# Shaping a Minibinder Against a Type IV Secretion System Protein

The starting design was an 80-residue, three-helix minibinder set against a type IV secretion system protein from Enterobacteriaceae.

Target sequence: MLTLNEATHEVQQVKLTRDQTSYGDEIDKFWLTQYVIHRESYDFYSVQVDYTAVGLMSTPNVAESYQSKFKGRNGLDKVLGDSETTRVKINSVILDKPHGVATIRFTTVRRVRSNPVDDQPQRWIAIMGYEYKSLAMNAEQRYVNPLGFRVTSYRVNPEVN

Starting binder: MTDEEAEEMKEYLDEVADEVFEKFLEKAKKSGKKLSEKQIEILYKLLKMLVKTFVEYAKENDLEEALEEFAEKLKKLVEE

In silico complex, binder last:
């Protein structure tokens, strides 16, 4: 399972298939998986951290599509509060480095607080564009995102079994 | 890398992260940038989380060289 605290085993499988020409592949996979975890998880007690991370690691238009979910009194955090959580497990990461594109397969597990068991896991495929662009970064972005990692496009669809 | 080597690097980078964050706050103050206490807390948590998760990632993937380069890059931010 790939979470902020638990995600290492699945990433090891991806390492065994990658080209070892630089640290770039493993660094790409790290930033991409962290982004997906921040963006696709929900936990009331970490949502402000996750929201900030997604904003700092997104181009403006990619950030807006995410941030709009939290605007106003119908914002996701205001509607859900601590009534549920969604955890993310990264299943695989496949890089297309020449095009700055990655495919991330991941699983979400939703838990409604009043329910004694987790919901059925859902499987997803994220298609992500990414780049490193330090020249556009302000000081805040550099200290929490030193390589200038930015997601330039983000699309998630259910994985068909 | 061994569990003990990874834990030593985690402790080291945790200290470097504190230095990085102090430098960040110093530069923000000098530039006249005003950050709320909540913004400071969130950014600090993100930096510490980044260090912890990267060390765990590098340990589980046997990426000692990448971890050393990450540490060097982070340390250079202290020197800026």
């Amino acid at each position: 399972m790939l979470t902020l605290n638990e995600a290492t085993h699945e990433v090891q499988q991806v390492k065994l298939t990658r080209d070892q020409t630089s640290y770039g592949d493993e660094i790409d996979k790290f930033w991409l998986t962290q982004y997906v975890i921040h963006r696709e998880s929900y936990d009331f007690y970490s949502v402000q951290v996750d929201y900030t991370a997604v904003g700092l690691m997104s181009t403006p238009n990619v950030a807006e599509s995410y941030q709009s979910k939290f605007k106003g009194r119908n914002g996701l955090d205001k509607v859900l509060g601590d009534s549920e959580t969604t955890r993310v497990k990264i299943n695989s990461v496949i890089l297309d480095k020449p095009h700055g594109v990655a495919t991330i397969r991941f699983t979400t597990v939703r838990r409604v607080r009043s329910n004694p068991v987790d919901d059925q896991p859902q499987r997803w495929i994220a298609i992500m564009g990414y780049e490193y662009k330090s020249l556009a970064m302000n000081a805040e972005q550099r200290y929490v995102n030193p390589l200038g990692f930015r997601v330039t496009s983000y699309r998630v669809n259910p994985e068909v079994n | 890398m061994t569990d003990e080597e990874a834990e030593e690097m985690k402790e080291y980078l945790d200290e470097v992260a504190d230095e990085v964050f102090e430098k960040f706050l110093e530069k923000a103050k000098k530039s006249g940038k005003k950050l709320s206490e909540k913004q400071i807390e969130i950014l600090y948590k993100l930096l510490k989380m980044l260090v912890k998760t990267f060390v765990e990632y590098a340990k589980e993937n046997d990426l000692e060289e990448a971890l050393e380069e990450f540490a060097e890059k982070l340390k250079k931010l202290v020197e800026e």

The binder's second helix lay across target F30, W31, V49, T52 and A53. Its first helix met the target around E140 and Y143, while its third reached target Y23, Y143 and L147. Binder K33 and E80 formed salt bridges with target E140 and R142, respectively.

All structures here, and all gains, losses and ties in binding, were computed rather than measured. Each trial mutated the baseline, the best design up to that point.

## Trial 1: K38F and A66I

Binder K38 grazed target Q48, and binder A66 rested on target Y23. Enlarging their nonpolar surface was predicted to leave binding essentially unchanged, so the baseline stood. F38 packed against target Q48, and I66 extended to target E26, but the added contact brought no evident benefit.

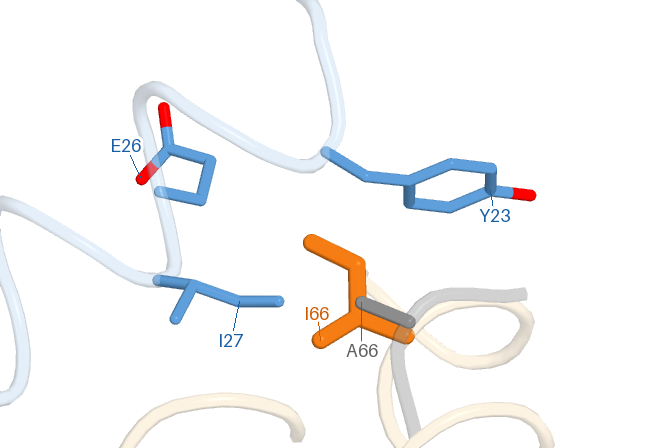
A66I beside target Y23, E26 and I27, with the old side chain gray, the new one orange and target residues blue. In every panel, a dashed line is a polar contact in that particular model; the description keeps to bonds found in a majority of the models.

## Trial 2: L47F and F54I

In the binder's second helix, L47 brushed target Y143 and V144, while F54 packed on target F30. The variant was expected to be a weaker binder and was dropped. Both replacements made the same contacts as before, leaving the loss unexplained.

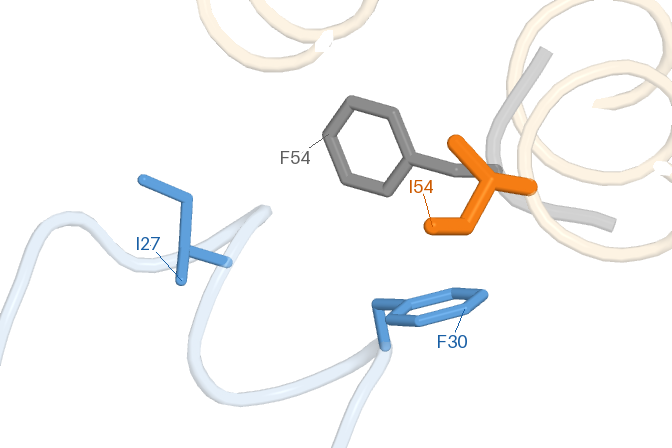
F54I beside target I27 and F30.

## Trial 3: K27V, K38W, L47Q and L77T

Binder K27 hydrogen-bonded to target Y143, on which binder L77 packed. Binder K38 and L47 made only glancing contacts. Predicted binding held about level, and the baseline remained. The binder shifted, Q47 met target Y143 and T77 met target R142, but the K27 hydrogen bond and E80 salt bridge disappeared. Gains and losses may have cancelled.

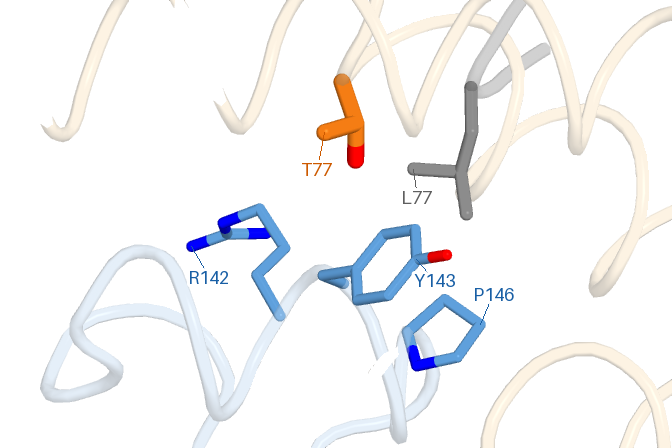
L77T beside target R142, Y143 and P146.

## Trial 4: L47I, L50S, K52N and E69Y

Binder L50 packed on target F30 and W31, whereas binder L47, K52 and E69 touched little or nothing. These mutations were predicted to diminish binding and were discarded. In a shifted pose, Y69 reached target L16, but S50 made only faint contact. Losing nonpolar bulk at position 50 was a plausible cause, though not an isolated one.

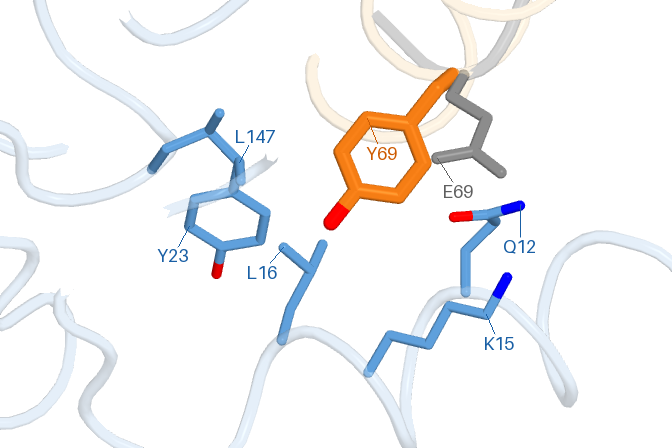
E69Y near target L16, Y23 and L147, with the old binder laid onto the new pose.

## Trial 5: F54L

The ring of binder F54 lay against target F30. With leucine there, expected binding was much the same, and the baseline was retained. The pose moved, yet L54 still packed on that target ring, suggesting that the position did not need to be aromatic.

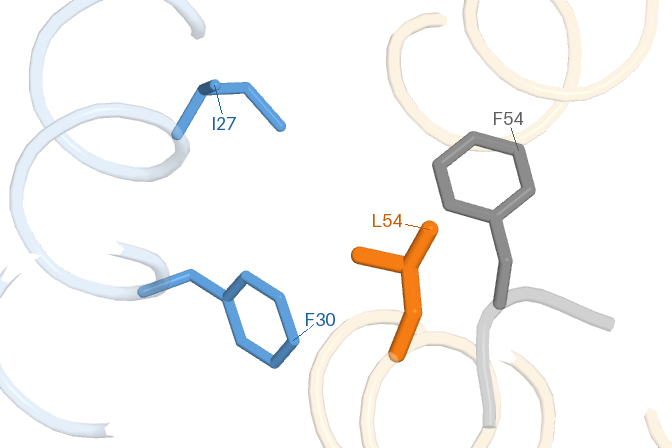
F54L beside target I27 and F30.

## Trial 6: L50W

Binder L50 sat midway along the second helix, against target F30 and W31. Tryptophan was predicted to boost binding greatly, and this variant became the baseline. As the binder repositioned, W50 packed on target W31, H38, A53 and M57 and hydrogen-bonded to H38. The broad indole probably filled space that leucine could not, while its NH offered histidine a polar partner.

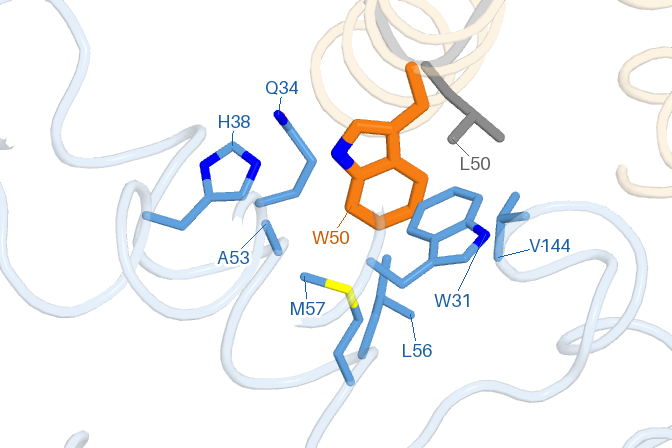
L50W among target W31, H38, A53 and M57.

## Trial 7: E15K, K27V, L43Y and E69L

Binder K27 packed on target E140 and Y143, binder L43 on target V144, and binder E69 on target Y23 and I27. Binder E15 had no lasting contact. The combination was expected to be a stronger binder, and all four mutations were carried forward.

Y43 added contact with target T52 and L56, V27 gained target A139, and L69 kept target Y23. Broader nonpolar packing may have helped, although no single mutation could be credited.

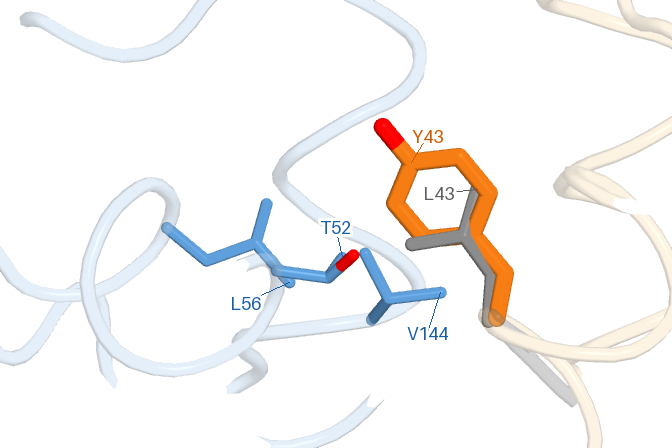
L43Y beside target T52, L56 and V144.

## Trial 8: Y57L and L77M

Binder Y57 hydrogen-bonded to the side chain and backbone of target E26 and packed on target E26 and F30. Binder L77 lay on target Y143 and P146. Predicted binding diminished sharply, so neither mutation was kept. M77 preserved its neighbors and added target R142, but L57 retained only target F30. Lost contact with target E26 seemed the likelier cause.

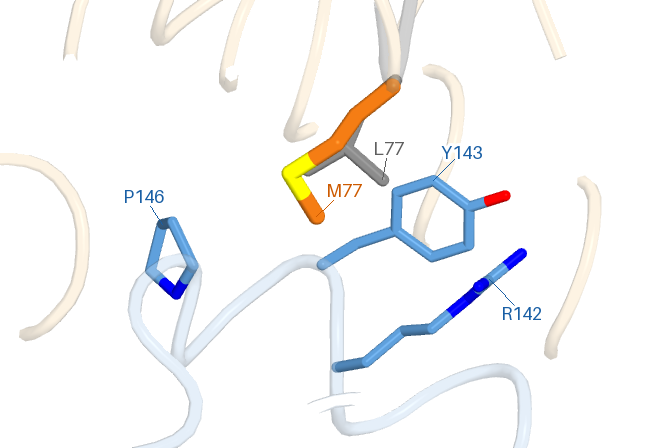
L77M beside target R142, Y143 and P146, with the old binder laid onto the new pose.

## Trial 9: F24G, V27D, W50M and K73P

Binder F24 and V27 covered target E140 and Y143, binder W50 sat between target W31 and M57, and binder K73 touched target L147. The result was expected to be a far weaker binder and was set aside. It could not be placed reliably on the target, so explanations remained tentative. Two large rings were gone, aspartate might repel target E140, and glycine and proline tend to destabilize helices.

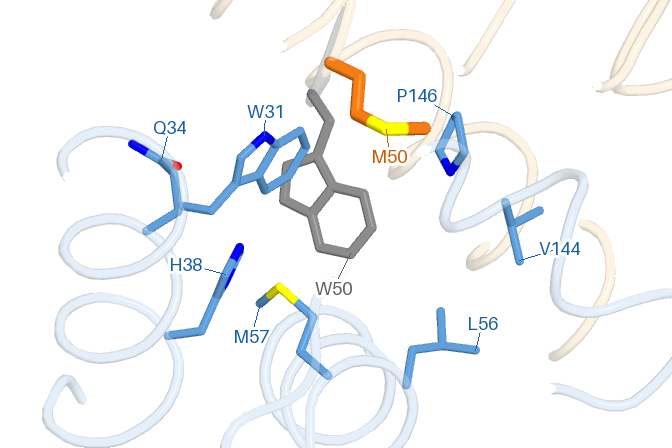
W50M near target W31, H38 and M57, with the variant laid onto the earlier design's pose.

## Trial 10: V16L and Y57W

Binder V16 had no steady target partner, while binder Y57 packed on target E26 and F30 and hydrogen-bonded to E26. The pair was predicted to boost binding and entered the baseline. W57 gave up the hydrogen bonds but spread across target E26, I27 and F30, and binder K73 gained a hydrogen bond to target Y23. Since binder L16 stayed clear of the target, the larger ring was the likelier contributor.

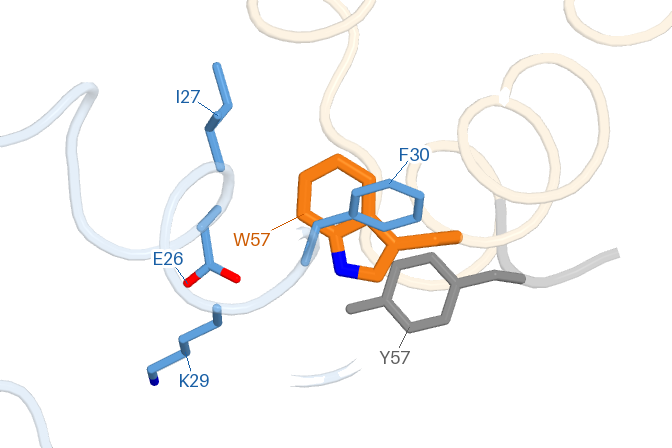
Y57W beside target E26, I27 and F30.

## Trial 11: E80D

The binder's terminal E80 formed a salt bridge with target R142. Shortening it made no appreciable difference to predicted binding, and the baseline stayed. D80 preserved the bridge, so either acid apparently could reach.

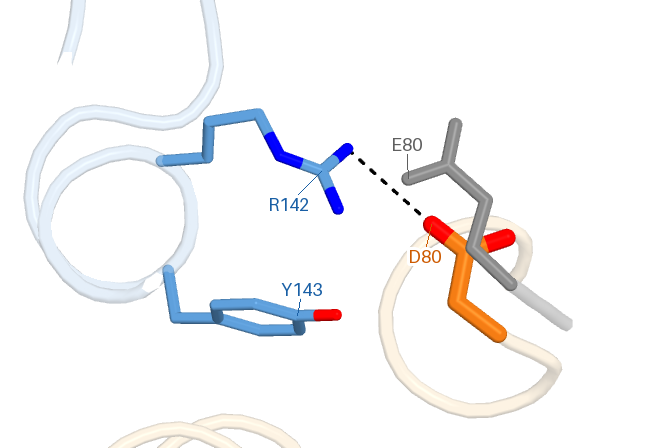
E80D beside target R142 and Y143.

## Trial 12: E64R

Binder E64, early in the third helix, made no persistent target contact. The charge-reversed variant was expected to bind about equally well and was not adopted. R64 also found no partner, which probably explained the indifference.

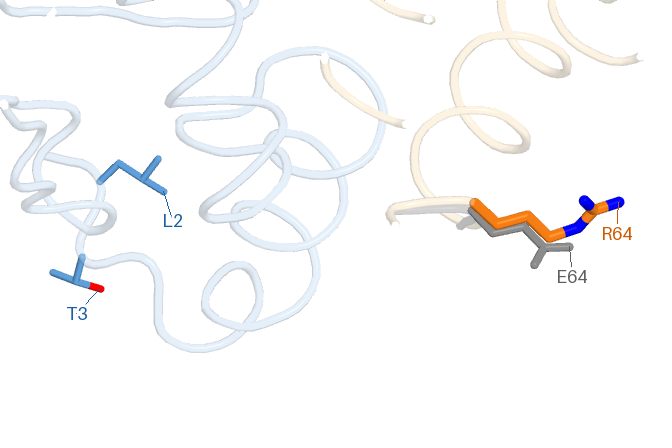
E64R with target L2 and T3.

## Trial 13: V27L

Binder V27 fitted against target A139, E140 and Y143. Leucine was predicted to diminish binding, so valine remained. L27 lost target A139, although binder L77 gained a backbone hydrogen bond to target Y143. The shorter side chain apparently suited this spot better.

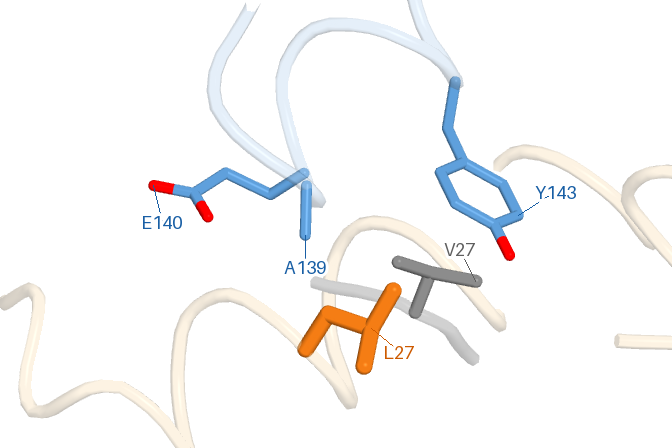
V27L beside target A139, E140 and Y143.

## Trial 14: Y12E, V27K, W57F and L69E

Binder V27 packed around target A139, binder W57 and L69 both touched target I27, and binder Y12 lacked a steady contact. Expected to be a much weaker binder, this variant was rejected. K27 lost target A139, F57 and E69 both lost target I27, and binder W50 no longer packed on target H38. Despite some new contacts elsewhere, these combined losses probably mattered more.

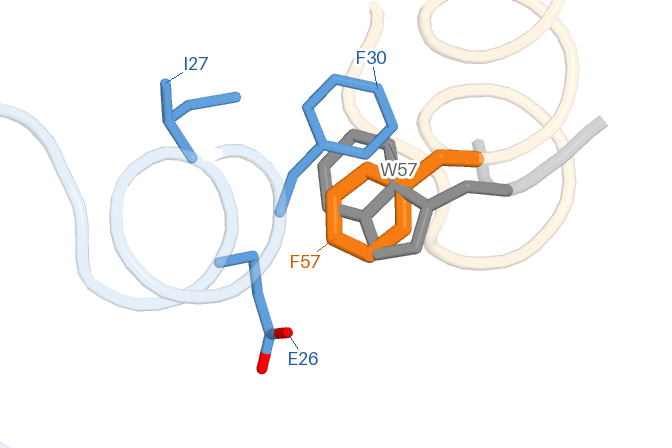
W57F beside target E26, I27 and F30.

## Trial 15: K76E

Binder K76, in the third helix, had no regular target partner. Predicted binding scarcely moved with glutamate, leaving the baseline in place. E76 likewise stayed out of contact, and binder W57 lost its packing on target I27 without evident cost.

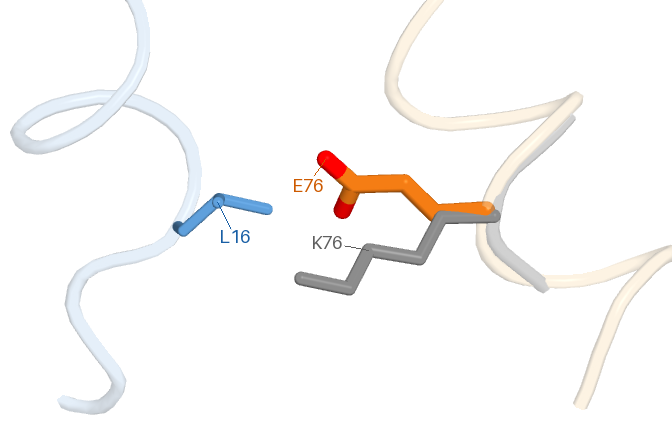
K76E with target L16.

## Trial 16: M9N and F54Y

Binder M9 made no sustained target contact, and binder F54 packed on target F30. The variant was expected to be a comparable binder and was not carried forward. Y54 additionally reached target W31, but the binder lost its K38 hydrogen bond to target Q48 and its W50 packing on target H38, perhaps offsetting the gain.

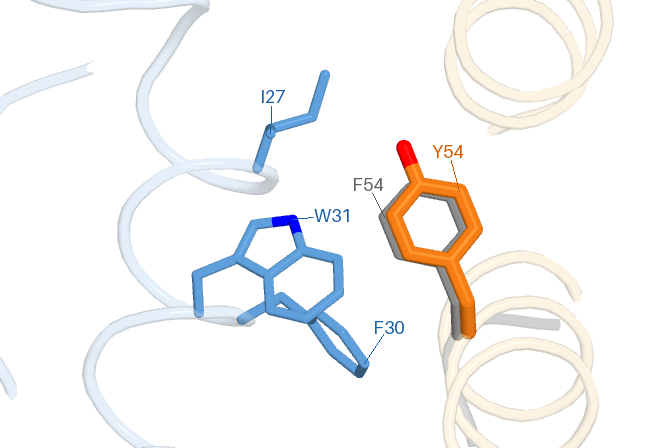
F54Y beside target I27, F30 and W31.

## What the target favors

The best design came from trial 10 and carried E15K, V16L, K27V, L43Y, L50W, Y57W and E69L. It was expected to be a far stronger binder than the start, with a confidently modelled interface.

Final binder: MTDEEAEEMKEYLDKLADEVFEKFLEVAKKSGKKLSEKQIEIYYKLLKMWVKTFVEWAKENDLEEALELFAEKLKKLVEE

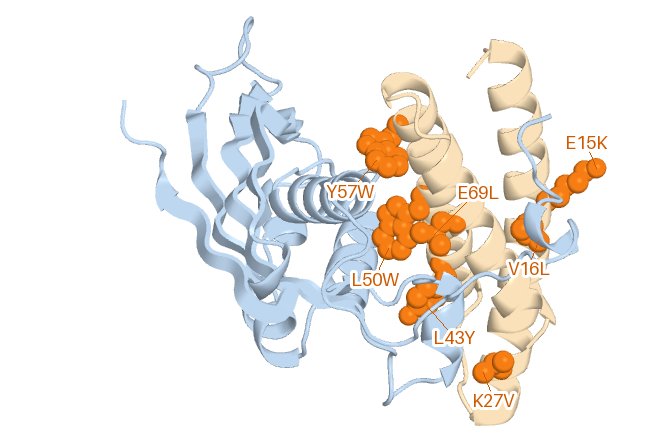
The final complex, with the target pale blue, the binder pale orange and side chains that differ from the start as orange spheres.

The predictions favored large aromatics along the binder's second helix. The clearest case was tryptophan at position 50, packing among target W31, A53 and M57 and hydrogen-bonding to target H38. Tryptophan at binder position 57, over target E26, I27 and F30, and tyrosine at 43, against target T52, L56 and V144, were also favored, though neither was tested alone.

Around target A139, E140 and Y143, the predictions preferred valine to leucine at binder position 27, beside the retained F24. The best design also placed leucine at 69 against target Y23 and I27. Binder position 54 tolerated leucine or tyrosine, position 80 accepted either acid, and charge reversals at 64 and 76 mattered little.

The combined mutations argued against smaller side chains at binder positions 50 and 57, charges at 27 and 69, and glycine or proline in the contacting helices.